# Reshaping a nanobody's interface with XerC

Target, the core-binding domain of the tyrosine recombinase XerC from Escherichia coli O1:K1 / APEC: TDLHTDVERYLRYLSVERQLSPITLLNYQRQLEAIIHFASENGLQSWQQCDVTMVRNFAVRSRRKGLGAASLALRLSALRSFFDWLV

Starting nanobody: DVQLVESGGGLVQAGGSLRLSCAASGFTLSKYSMYWGRQAPGKGREWVSGIIVLIRYIAYASSVKGRFTISRDNAKNTLYLQMNNLKPEDTALYYCAKETSDPYSDKDYWGQGTQVTVSS

The site is mostly helical. The binder's CDR2 meets target residues from H4 to Q29, while CDR3 reaches from target Q29 and R30 across to F58, L67 and R75. Numbering is sequential along each chain, rather than by an antibody scheme, and replacements are always in the binder. All structures and outcomes here are computed, not measured.

## CDR2 and the start of CDR3

Q: Binder A59 rests against target P22. What does A59→I do?

A: It is predicted to destabilize the complex, and the binder can no longer be placed reliably. The space beside P22 may be too tight for a branched side chain.

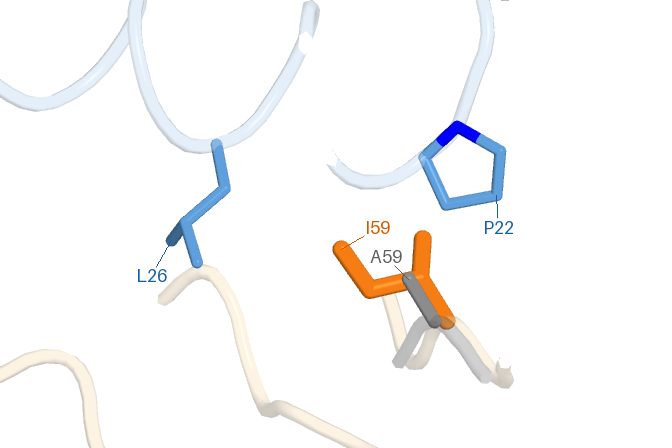
A59→I near target P22 and L26, with the old side chain gray, the new one orange and target residues blue. Each close-up shows one of several predicted models, with close polar atoms joined by dashes; the text counts only contacts that most of the models share.

Q: Binder L54 touches target H4, V7 and E8, while T100 has no steady partner. What follows from L54→I with T100→S?

A: The pair is predicted to destabilize the complex. No dependable arrangement emerges, so contacts cannot explain why such conservative replacements hurt.

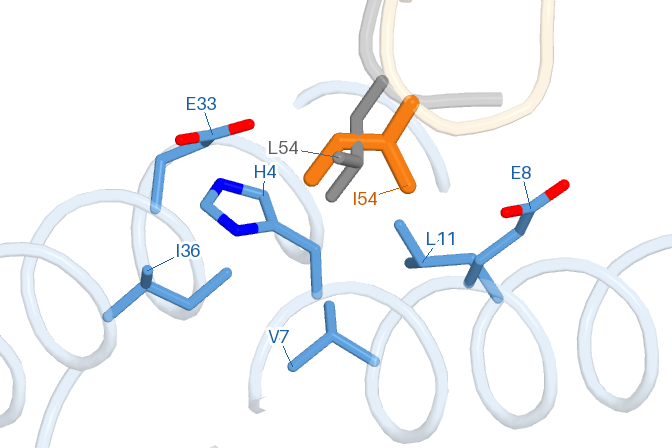
L54→I among target H4, V7, E8 and L11.

Q: Binder I52 lies against target L25, L26 and Q29. What if I52→W accompanies L54→R, at the position facing target H4, V7 and E8?

A: A less stable complex is predicted, with uncertain geometry, and the starting design stays. Tryptophan's bulk or arginine's charge could disturb these largely nonpolar contacts.

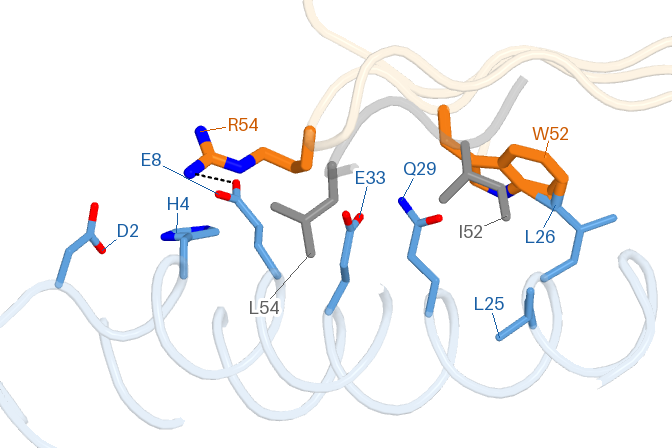
L54→R and I52→W with target H4, E8, L25, L26 and Q29.

Q: Binder Y57 touches target L25, and binder E99 has a hydrogen bond to target Q29 and a salt bridge to R30. How do Y57→K and E99→P fare?

A: They are predicted to stabilize the complex slightly, and both carry forward. K57 hydrogen-bonds to target S15, and P99 meets target L26. Binder S33 now bonds to target Q29, perhaps making up for the glutamate, although binder I52 and I55 lose some packing. Neither replacement can take the credit alone.

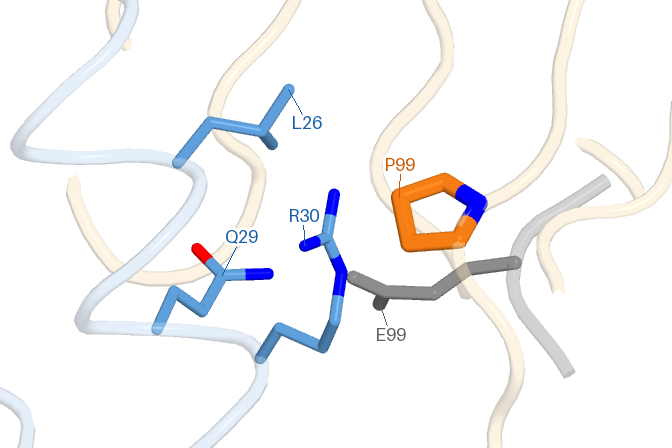
E99→P beside target L26, Q29 and R30.

Q: Binder V53 grazes target Q29, and binder S105 grazes target L67 and R75. What about V53→K with S105→T?

A: Predicted stability is about unchanged, and neither is kept. K53 still only brushes Q29, as T105 does L67, which suggests that these side chains contribute little here.

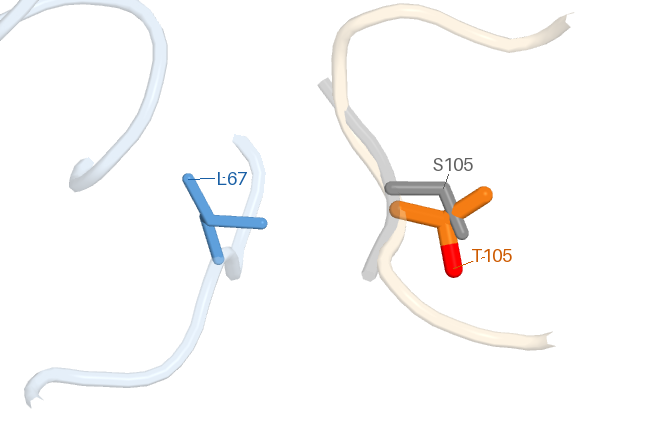
S105→T next to target L67.

## Across the three loops

Q: Binder I55 contacts target L11 and R12. Binder P103 sits against target A34 and H37, with a backbone hydrogen bond to R75. What do I55→D and P103→E do?

A: They are predicted to destabilize the complex greatly, leaving no trustworthy placement. Both put a carboxylate where a nonpolar side chain sat, and burying such charges is probably costly.

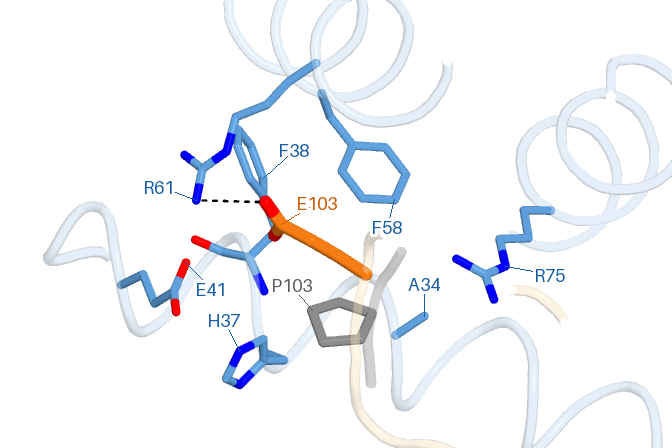
P103→E with target A34, H37, F38 and R75.

Q: Binder K31 makes no lasting contact, and T100 now skims target R30. What comes of K31→G with T100→S?

A: This variant is predicted to stabilize the complex and becomes the best design so far. Neither position gains a contact, but binder W47 and I52 take over target L26 from binder Y35 and P99. The benefit may come indirectly, through loop shape.

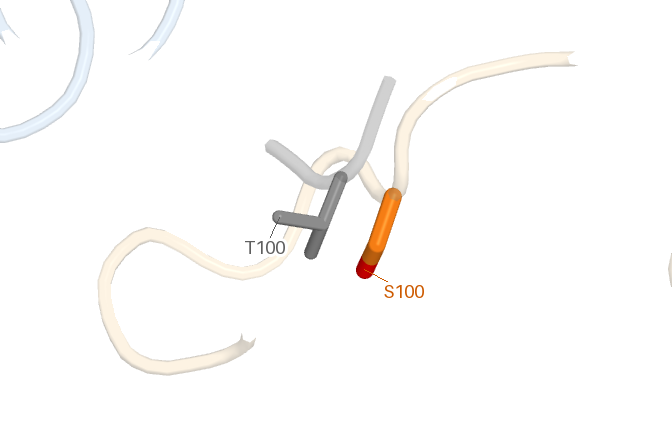
T100→S, with no target residue near enough to draw.

Q: Binder M34 has no regular partner, while L54 now touches target L11 and Q29, with a backbone hydrogen bond to Q29. Do M34→T and L54→I matter?

A: The complex is predicted to be about as stable as before, so neither is adopted. I54 reaches target H4 and E8 as well, but the backbone bond goes and binder W47 leaves target L26. Gains and losses may cancel.

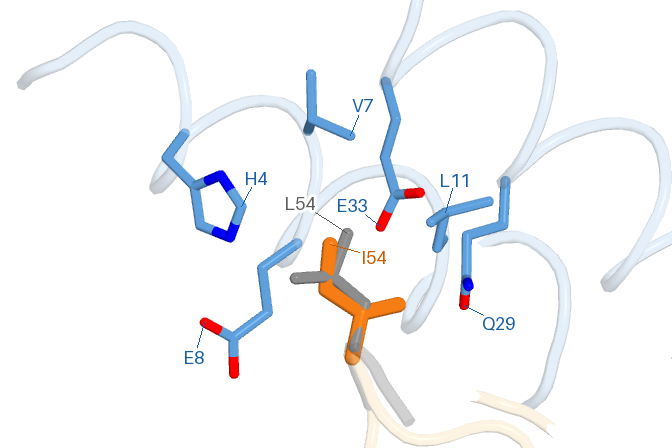
L54→I amid target H4, E8, L11 and Q29.

Q: Binder D106 nestles against target L67 and S71, hydrogen-bonding to S71 and, by its backbone, to R30. What does D106→E do?

A: It is predicted to destabilize the complex. E106 gains salt bridges to target R30 and R75 and a hydrogen bond to Q31, yet loses the S71 bond, and binder Y104 parts from target F58. The longer side chain seems to shift the loop, costing more than its new charge pairs return.

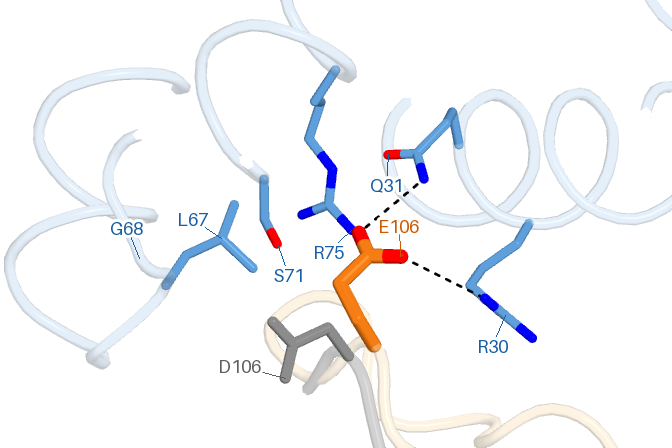
D106→E with target R30, Q31, L67, S71 and R75.

## The CDR2 patch and its CDR3 partners

Q: Binder I52 leans on target L25 and L26. How does I52→F compare?

A: Predicted stability falls. F52 keeps both leucines and adds target P22, but binder W47 loses target L26, binder I55 loses target L11, and binder L54 loses its backbone bond to target Q29. The ring probably pushes its neighbours out of place.

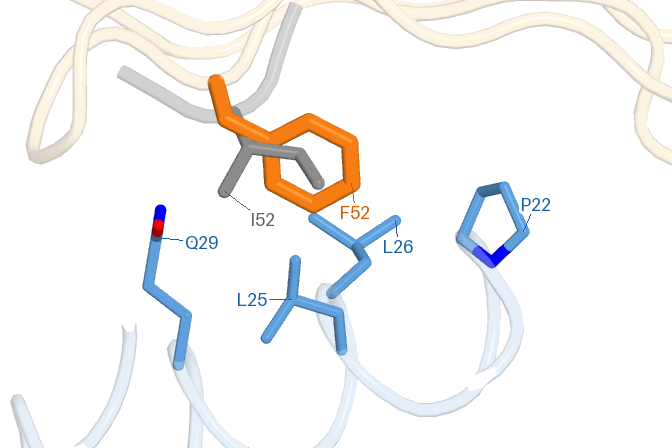
I52→F against target P22, L25, L26 and Q29.

Q: Binder Y32 has no steady contact, V53 brushes target Q29, and L54 touches target L11 and Q29. What happens with Y32→H, V53→N and L54→I?

A: Together they are predicted to stabilize the complex, and all are kept. H32 and N53 gain no contacts, while I54 adds target E8 and E33 and retains the backbone bond to Q29. That broader fit may help, but L54→I also appears in a destabilizing variant and a neutral one, so its surroundings seem to matter.

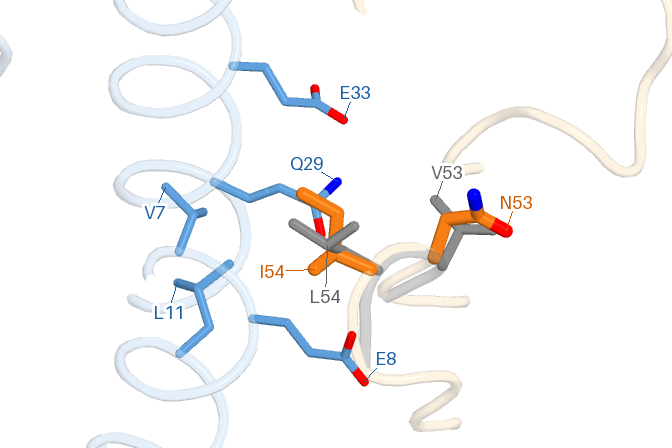
L54→I and V53→N near target E8, L11, Q29 and E33.

Q: Binder I52 contacts target L25 and L26, I55 contacts target L11 and R12, and P103 contacts target A34, H37 and R75. What about I52→E, I55→F and P103→D?

A: Strong destabilization is predicted, and the binder's position becomes unclear. Acids at nonpolar contacts are a plausible cause, though the larger ring at 55 may contribute.

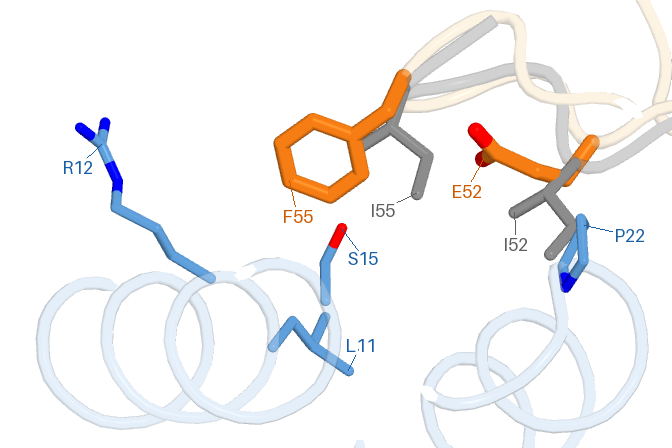
I55→F and I52→E near target L11, R12, S15 and P22, with the old binder overlaid on the new pose.

Q: Binder I52 meets target L25 and L26, I54 spans target E8, L11, Q29 and E33, and P99 skims target R30. What do I52→T, I54→H and P99→E bring?

A: This combination is predicted to destabilize the complex severely, with no reliable binding geometry. Making both isoleucines more polar probably weakens CDR2 packing, but the effect of restoring E99 cannot be separated out.

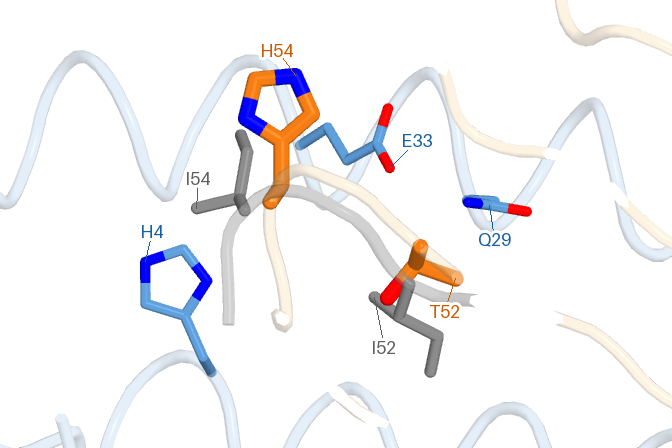
I54→H and I52→T near target H4, Q29 and E33, with the old binder superimposed on the new pose.

Q: Binder I54 and I55 share target L11, and binder D106 bonds to target S71. How do I54→Y, I55→W and D106→Q fare?

A: The complex is predicted to be far less stable, and its arrangement is unresolved. The aromatic rings may crowd the target helix, while glutamine changes both length and charge at 106.

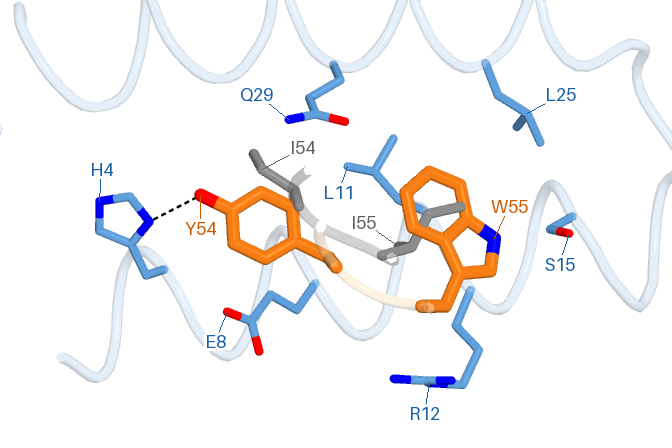
I54→Y and I55→W with target E8, L11, R12 and Q29.

## Polar edges and the tip of CDR3

Q: Binder I58 makes no consistent contact with the target. What does I58→K do?

A: It is predicted to stabilize the complex slightly and joins the best design so far. K58 has no steady partner either, so contacts do not explain the gain. Lysine may simply suit a position facing water.

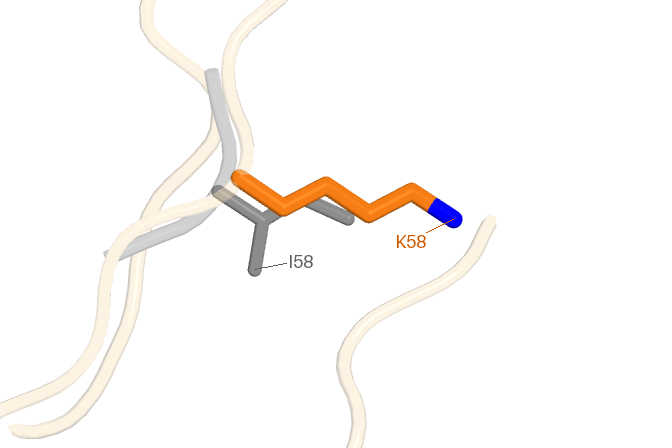
I58→K, with no target residue within drawing distance.

Q: Binder I54 touches target E8, L11, Q29 and E33, and binder D108 forms a salt bridge with target R30. What follows from I54→T with D108→Q?

A: They are predicted to destabilize the complex greatly. T54 adds hydrogen bonds to target Q29 and E33, but Q108 lets go of R30, and binder R56 loses its salt bridge to target E8. New binder backbone bonds to R30 apparently cannot offset the lost charge pairs and smaller nonpolar surface.

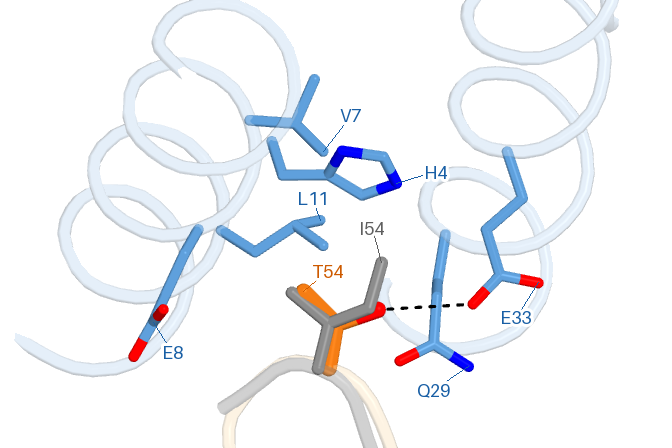
I54→T among target E8, L11, Q29 and E33.

Q: Binder N53 lightly touches target Q29, and binder R56 pairs with target E8 while lying near the like-charged R12. What about N53→V with R56→K?

A: The pair is predicted to destabilize the complex. V53 gains a backbone bond to target Q29, but K56 holds no steady contact, and binder W47 leaves target P22. Lysine may lack arginine's reach toward E8.

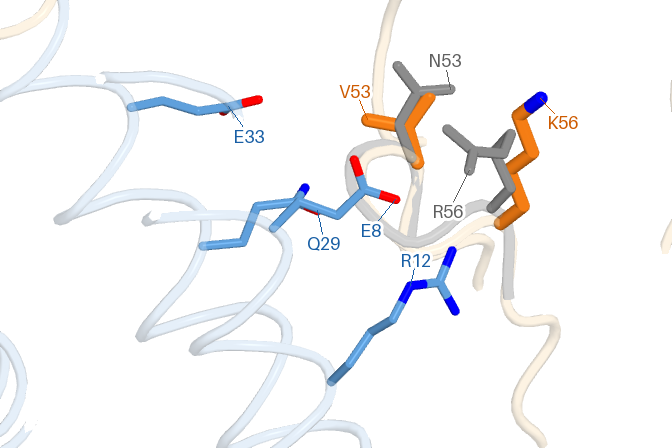
N53→V and R56→K with target E8, R12, Q29 and E33.

Q: Binder S100 grazes target R30, and binder Y104 lies across target F58, R61, S62 and K65. What do S100→Y and Y104→T do?

A: A large loss of stability is predicted. Y100 gains contact with target R30 and R75 and a hydrogen bond to Q31, while T104 keeps only target R61 and K65. Losing the ring against F58 is a likely cause, although added bulk at 100 could also displace the binder.

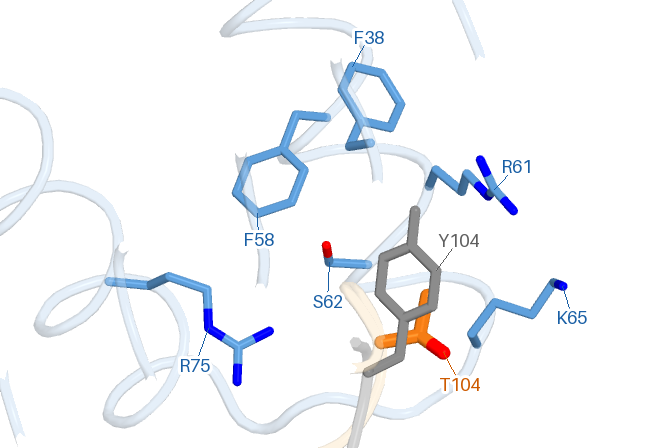
Y104→T facing target F58, R61, S62 and K65.

## The whole interface

The best design overall carries K31→G, Y32→H, V53→N, L54→I, Y57→K, I58→K, E99→P and T100→S. It is predicted to form a far more stable complex than the start, with moderate confidence in the modelled interface.

Final nanobody: DVQLVESGGGLVQAGGSLRLSCAASGFTLSGHSMYWGRQAPGKGREWVSGIINIIRKKAYASSVKGRFTISRDNAKNTLYLQMNNLKPEDTALYYCAKPSSDPYSDKDYWGQGTQVTVSS

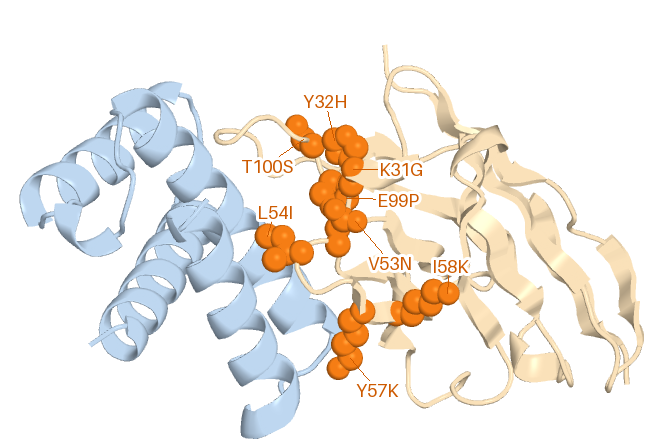
The final complex, with the target pale blue, the binder pale orange and side chains that differ from the start as orange spheres.

In the binder's CDR2, the predictions favor medium-sized aliphatic side chains at 52, 54 and 55, covering target L25, L26 and L11. A small residue suits 59, which shares target P22 with framework W47. Around this patch, binder S33, R56 and K57 supply polar partners for target Q29, E8 and S15.

In CDR3, they favor proline at 103 against target A34 and H37, an aromatic ring at 104 against target F58, a short aspartate at 106 for target S71, and an acid at 108 for target R30.

They disfavor extra bulk at binder 52 and 59 and extra length at 106. Variants with combined replacements also argue, less directly, against charged, polar or aromatic side chains at 52, 54 and 55, and against acids at 103. New hydrogen bonds or salt bridges are not expected to pay when they come at the cost of the existing fit.